The target was muconolactone delta-isomerase from Nitrososphaera: MLFLVIDTVKLEFVGPEVAVAQMKMLQQTFATYQELKEQGKIKFAYAFADSPGGIIVLDVASNDELQQVLFLLPSMPLVQRTVRPLTEIKSVEGIVSELQTIVSSMPNPEKKG

The starting design was a 67-residue minibinder: SKAEEVLDELFSLRKEALKADEDTYNEIVDELEELKDKQSEELKEVLSEQLNNLRMAFAVVKEERSQ

Predicted structure:
Amino acid sequence: MLFLVIDTVKLEFVGPEVAVAQMKMLQQTFATYQELKEQGKIKFAYAFADSPGGIIVLDVASNDELQQVLFLLPSMPLVQRTVRPLTEIKSVEGIVSELQTIVSSMPNPEKKG
Amino acid sequence: SKAEEVLDELFSLRKEALKADEDTYNEIVDELEELKDKQSEELKEVLSEQLNNLRMAFAVVKEERSQ
Repeated sequence: MLFLVIDTVKLEFVGPEVAVAQMKMLQQTFATYQELKEQGKIKFAYAFADSPGGIIVLDVASNDELQQVLFLLPSMPLVQRTVRPLTEIKSVEGIVSELQTIVSSMPNPEKKG
Repeated sequence: SKAEEVLDELFSLRKEALKADEDTYNEIVDELEELKDKQSEELKEVLSEQLNNLRMAFAVVKEERSQ
């Protein structure tokens, strides 16, 4: 099962002690990404070039495994996170073809009005 | 720094806890709570969030073991 995880770092004013802890949490998160990649559970991992944050694509066996992985990423409280399930584009080709048929059959109220 | 050493210990003990039986897990969580209670109020908040995440992760592990 494939999941896109999009993380953006929350803008926060913090003192030096918390800043060191957050740095260590990010370092441990990157170490965990490497472990997950070696296990075949991360397909892709990229940082944003222009802002703090990035994406990973997870390949996990279940929703339970997804939750376990996400809870164990120390960065979880540091980021705004969006998780999107992914499917093959081929799986949606029939839906797109059906939508094109529906749109082509719709009355055009501007031409009729 | 002291904060760096605390987080290193937390991540080391977390790795052990996830491989452990529930009794050993509970002992490790008690140890982590004691470590947290020694810290500044600001660092306690960071550690509390990490501990809550550990508890949620272990709940999944425990459920899988019972199946």

The site was a mostly helical surface with two sides. One ran from target V14 to E35 and mixed nonpolar residues such as A21 and M25 with the charged E17 and K24. The other ran from D64 to P77 and included a greasy patch at F71, L72 and P74. The binder met this surface with its first and third helices. All structures and binding outcomes described here were computed, and none was measured.

The first mutant, E42Q, was predicted to weaken binding. Binder E42, on the third helix, had sat near the like charge of target E17. Glutamine removed that charge, leaned on target V14 and hydrogen-bonded to its backbone. Farther away, however, binder R14 and L18 stopped packing against target L72, which may have outweighed the local gain.

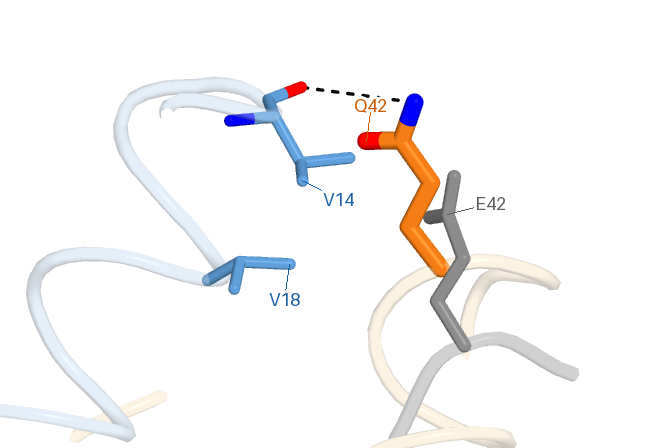
E42Q beside target V14 and V18, with the old side chain in gray, the new one in orange and target residues in blue. These views use one predicted model apiece and draw its polar contacts as dashes; the text counts only contacts that most of the models share.

R14Q+S40E+M56D came out far behind in the prediction, with no reliable bound structure. Binder R14 had gripped target L72, S40 had hydrogen-bonded to target E17, and M56 had rested on target F71. Acids beside a glutamate and an aromatic ring were plausible liabilities, but no single replacement could be blamed.

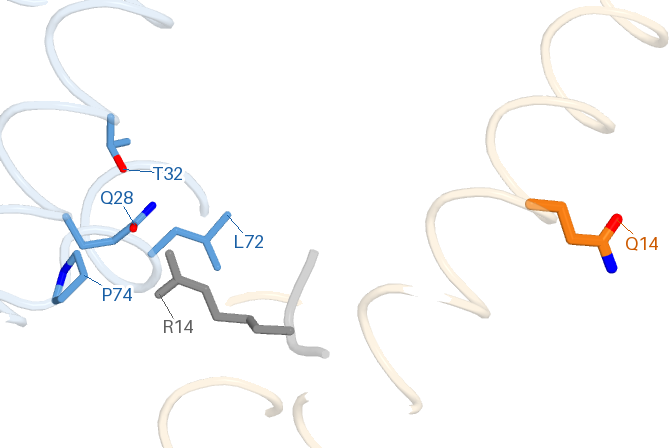
R14Q laid onto the earlier design's pose, with target Q28, T32, L72 and P74.

With L43V, predicted affinity decreased sharply. Binder L43, early in the third helix, had packed against target E17, and the mutant could not be placed confidently. Valine is shorter and less suited to helices, so lost reach or a less stable helix may have been responsible.

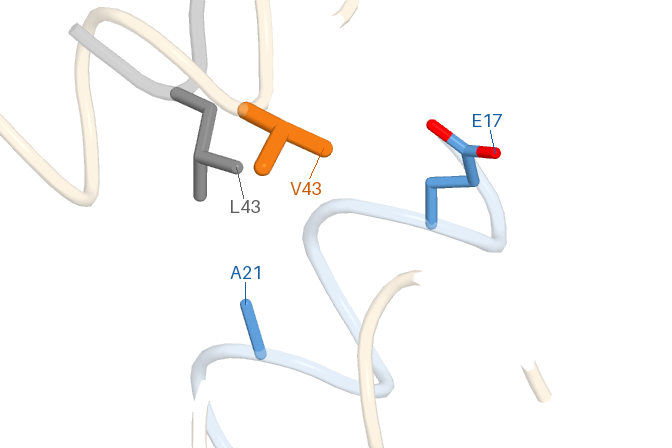
L43V with target E17 and A21.

E42M was predicted to impair binding severely. Like glutamine, methionine removed the charge near target E17 and settled against target V14, and again binder R14 and L18 let go of target L72. Both results suggested that extra contact at this end could come at the expense of the far side.

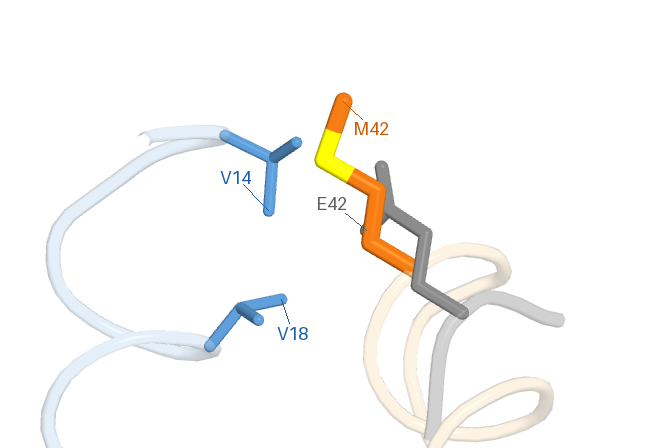
E42M with target V14 and V18.

F11Y was expected to enhance affinity. Binder F11, on the first helix, had lain among target M25, Q28 and P74. Tyrosine kept the ring against Q28 and P74 and added hydrogen bonds to target T32 and the Q28 backbone, while binder L7 took up contact with M25. A hydroxyl apparently suited this partly polar pocket, and the mutant became the best design so far.

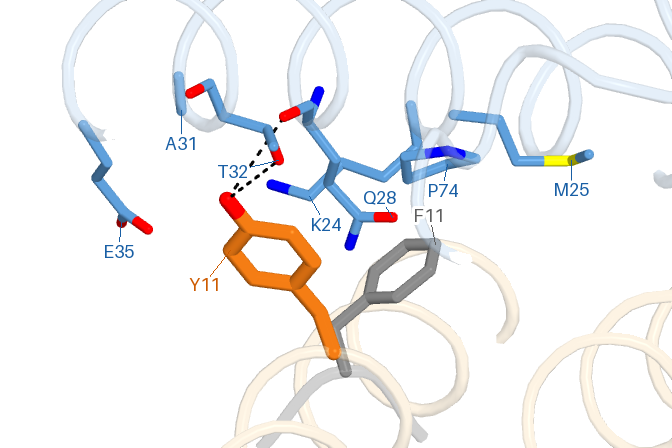
F11Y among target K24, M25, Q28, A31, T32, E35 and P74.

D8Y+R14I+E42V was predicted to weaken binding greatly and gave no dependable pose. It removed the side chains behind binder D8's salt bridge to target K24 and binder R14's hydrogen bond to the target L72 backbone. Either loss could have mattered, as could the valine at position 42.

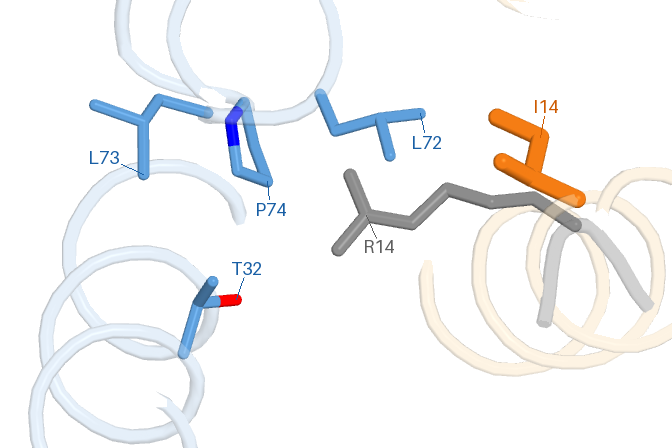
R14I laid onto the earlier design's pose, with target T32, L72, L73 and P74.

V46A also fell far behind in the prediction. Binder V46, on the third helix, had nestled against target V18 and M25. Alanine was probably too small to fill that nonpolar space, although no trustworthy complex emerged to show it.

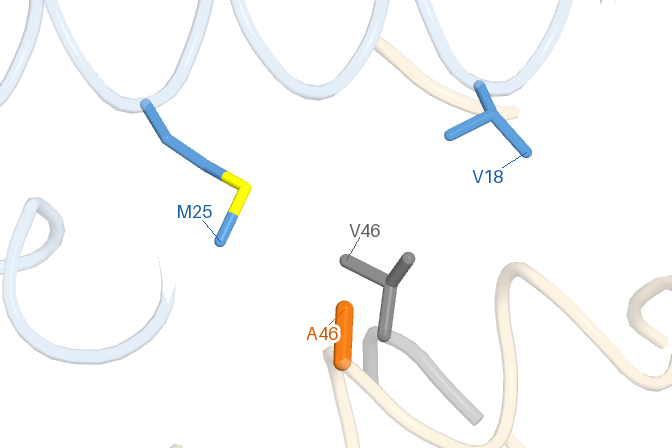
V46A with target V18 and M25.

Predicted affinity increased with V60I. Late in the third helix, binder V60 had touched target D64 and Q68. Isoleucine kept both and also reached Q67 and F71, so one extra carbon seemed to fill available room. It joined Y11 in the best design so far.

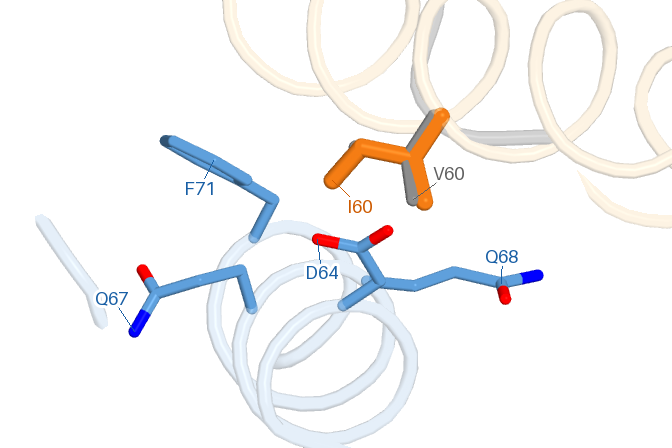
V60I with target D64, Q67, Q68 and F71.

L7V was expected to reduce affinity substantially. On the first helix, valine still touched target A21, K24 and M25, as leucine had. However, the backbone at position 7 lost its hydrogen bond to target Q28, and binder Y11 lost its bond to the Q28 backbone. The shorter side chain may have altered how the helix sat, though these contacts only partly explained so large a drop.

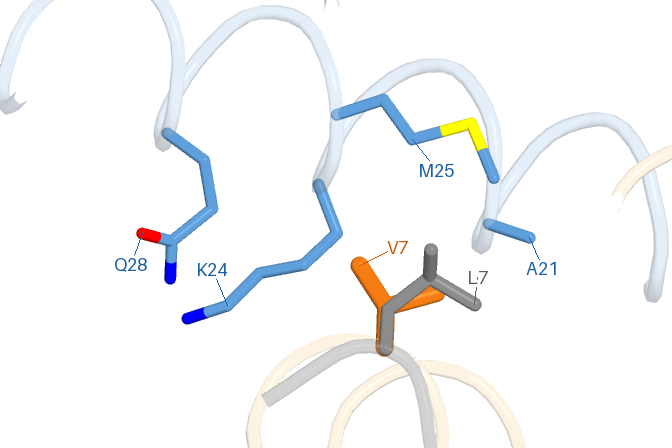
L7V with target A21, K24, M25 and Q28.

A3T+N53D+E63R was predicted to strengthen binding. Binder A3 had only grazed the target, whereas threonine packed against its E17, V20 and A21. Binder D53 kept asparagine's contact with target F71 and added M76. Binder E63 had had no steady partner, but arginine formed a salt bridge with target D64. Any of these could have helped, and all three were carried forward.

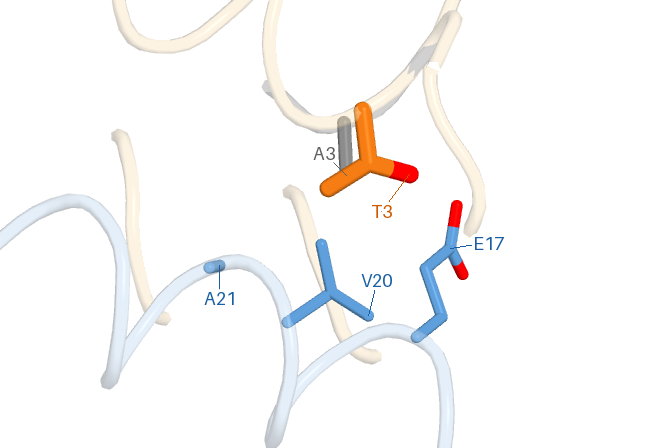
A3T with target E17, V20 and A21.

D8S was predicted to impair binding badly, leaving the pose uncertain. Binder D8 had paired with target K24 and hydrogen-bonded to target Q28. Serine is shorter and uncharged, so this lone replacement pointed to the value of an acid opposite that lysine.

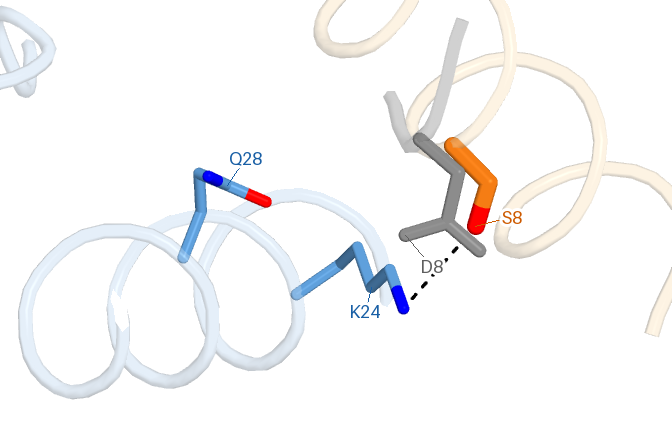
D8S with target K24 and Q28.

L7V+L32M+V46L left predicted affinity about unchanged and was not kept. Binder V7 again came with the loss of the bond between binder Y11 and the target Q28 backbone. Position 32, on the binder's second helix, had no steady target contact before or after. Binder L46 kept target M25 and traded V18 for P77. Since L7V alone had been costly, its companions may have compensated, with L46 the more direct candidate.

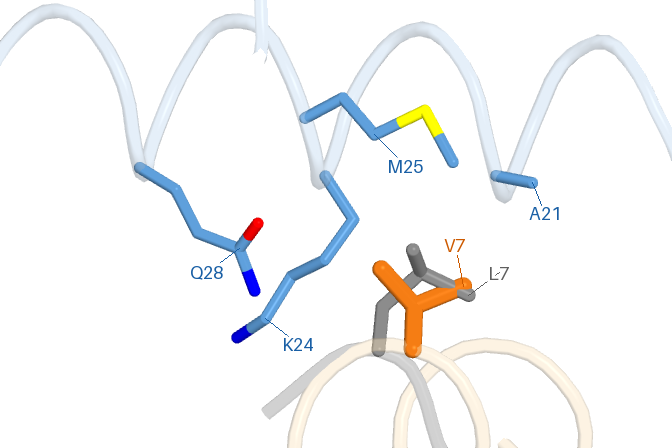
L7V with target A21, K24, M25 and Q28.

R14I+E42L+M56I was expected to reduce affinity greatly. Binder I14 lacked arginine's hydrogen bonds to the backbone of target F71 and L72, and merely brushed L72. Binder L42 pressed against target V14 and V18, while I56 stayed on target F71. Binder T3, E4 and L7 each lost a contact too, suggesting a shifted first helix, but the cause was not isolated.

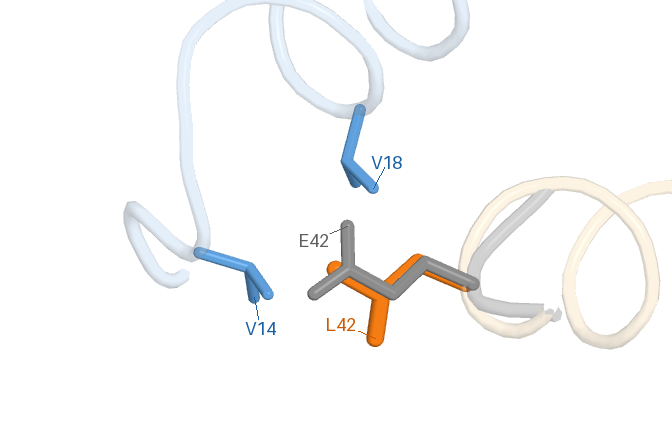
E42L with target V14 and V18.

R14K+E42D+M56K+E64M came out ahead in the prediction. Binder E64 had hydrogen-bonded to target Q68 but sat near the like charge of target D64. Methionine removed that repulsion and packed on target D64 and E65. The shorter binder D42 hardly met target V14 and V18 and no longer lay close to E17, while binder K56 still rested on target F71. Binder K14 gave up arginine's hydrogen bonds, so those were evidently dispensable here. Charge relief was a plausible reason for the gain, but credit could not be divided. All four entered the best design so far.

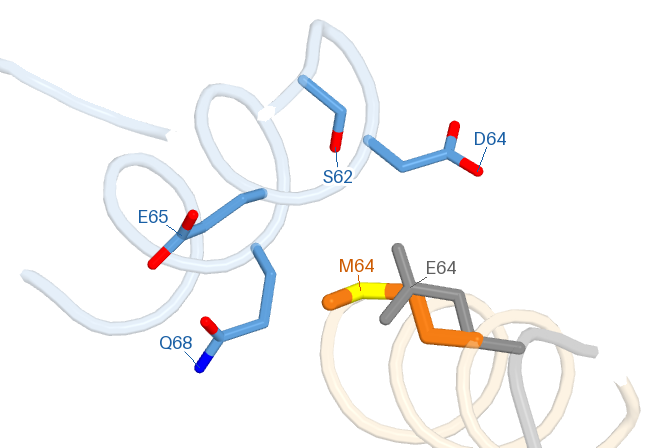
E64M with target S62, D64, E65 and Q68.

Predicted affinity decreased with Q50R. Binder Q50, midway along the third helix, had packed on target M25 and hydrogen-bonded to the target P74 backbone. Arginine kept M25 and reached P77 but lost that bond. Binder V46 also left M25, and Y11 lost its bond to the target Q28 backbone, so the longer, charged side chain probably fitted less well.

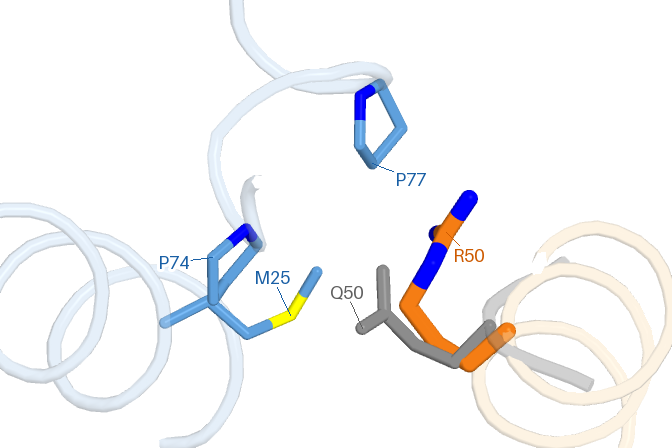
Q50R with target M25, P74 and P77.

D42A made essentially no difference to predicted binding and was not adopted. Binder D42 had only skimmed target V14 and V18, and alanine just skimmed V18. The aspartate therefore seemed to contribute little directly.

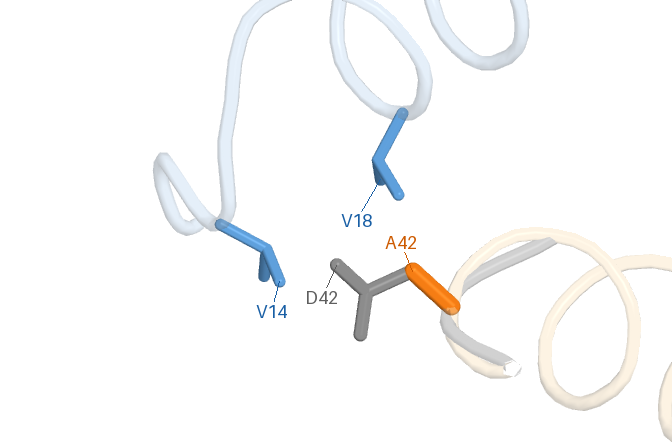
D42A with target V14 and V18.

The best design overall carried A3T+F11Y+R14K+E42D+N53D+M56K+V60I+E63R+E64M. It was predicted to bind far more strongly than the starting design, with a confidently modelled interface.

Its sequence was: SKTEEVLDELYSLKKEALKADEDTYNEIVDELEELKDKQSEDLKEVLSEQLNDLRKAFAIVKRMRSQ

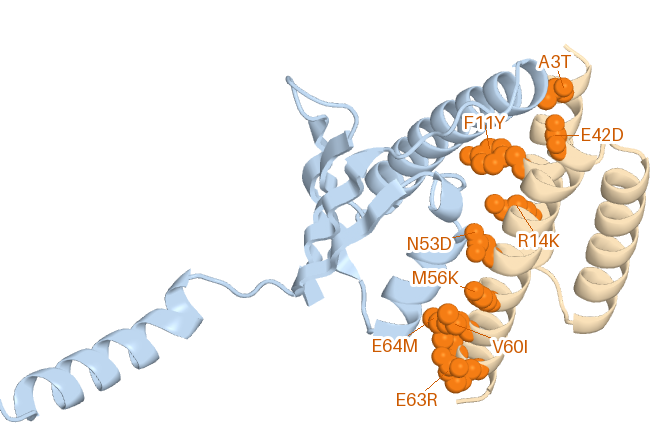
The whole final complex, with the target in pale blue, the binder in pale orange and side chains that differ from the start as orange spheres.

On the binder's first helix, the predictions favored leucine at 7 against target A21, K24 and M25, an acid at 8 opposite target K24, and tyrosine at 11 reaching target Q28, T32 and P74. On the third helix, they favored leucine at 43 against target E17, a nonpolar side chain at least as large as valine at 46 against target M25, glutamine at 50 for the target P74 backbone, and isoleucine at 60 reaching target Q67 and F71. Arginine at 63 and methionine at 64 appeared to suit the acidic end around target D64, though they, like T3 and D53, were tried only in combinations.

The predictions disfavored shrinking binder positions 7, 8, 43 or 46 individually, and placing arginine at 50. At position 42, short side chains that hardly touched the target were tolerated, whereas glutamine and methionine were unfavorable despite adding contact. A new contact was therefore no guarantee of a predicted gain, particularly when the binder lost its hold elsewhere.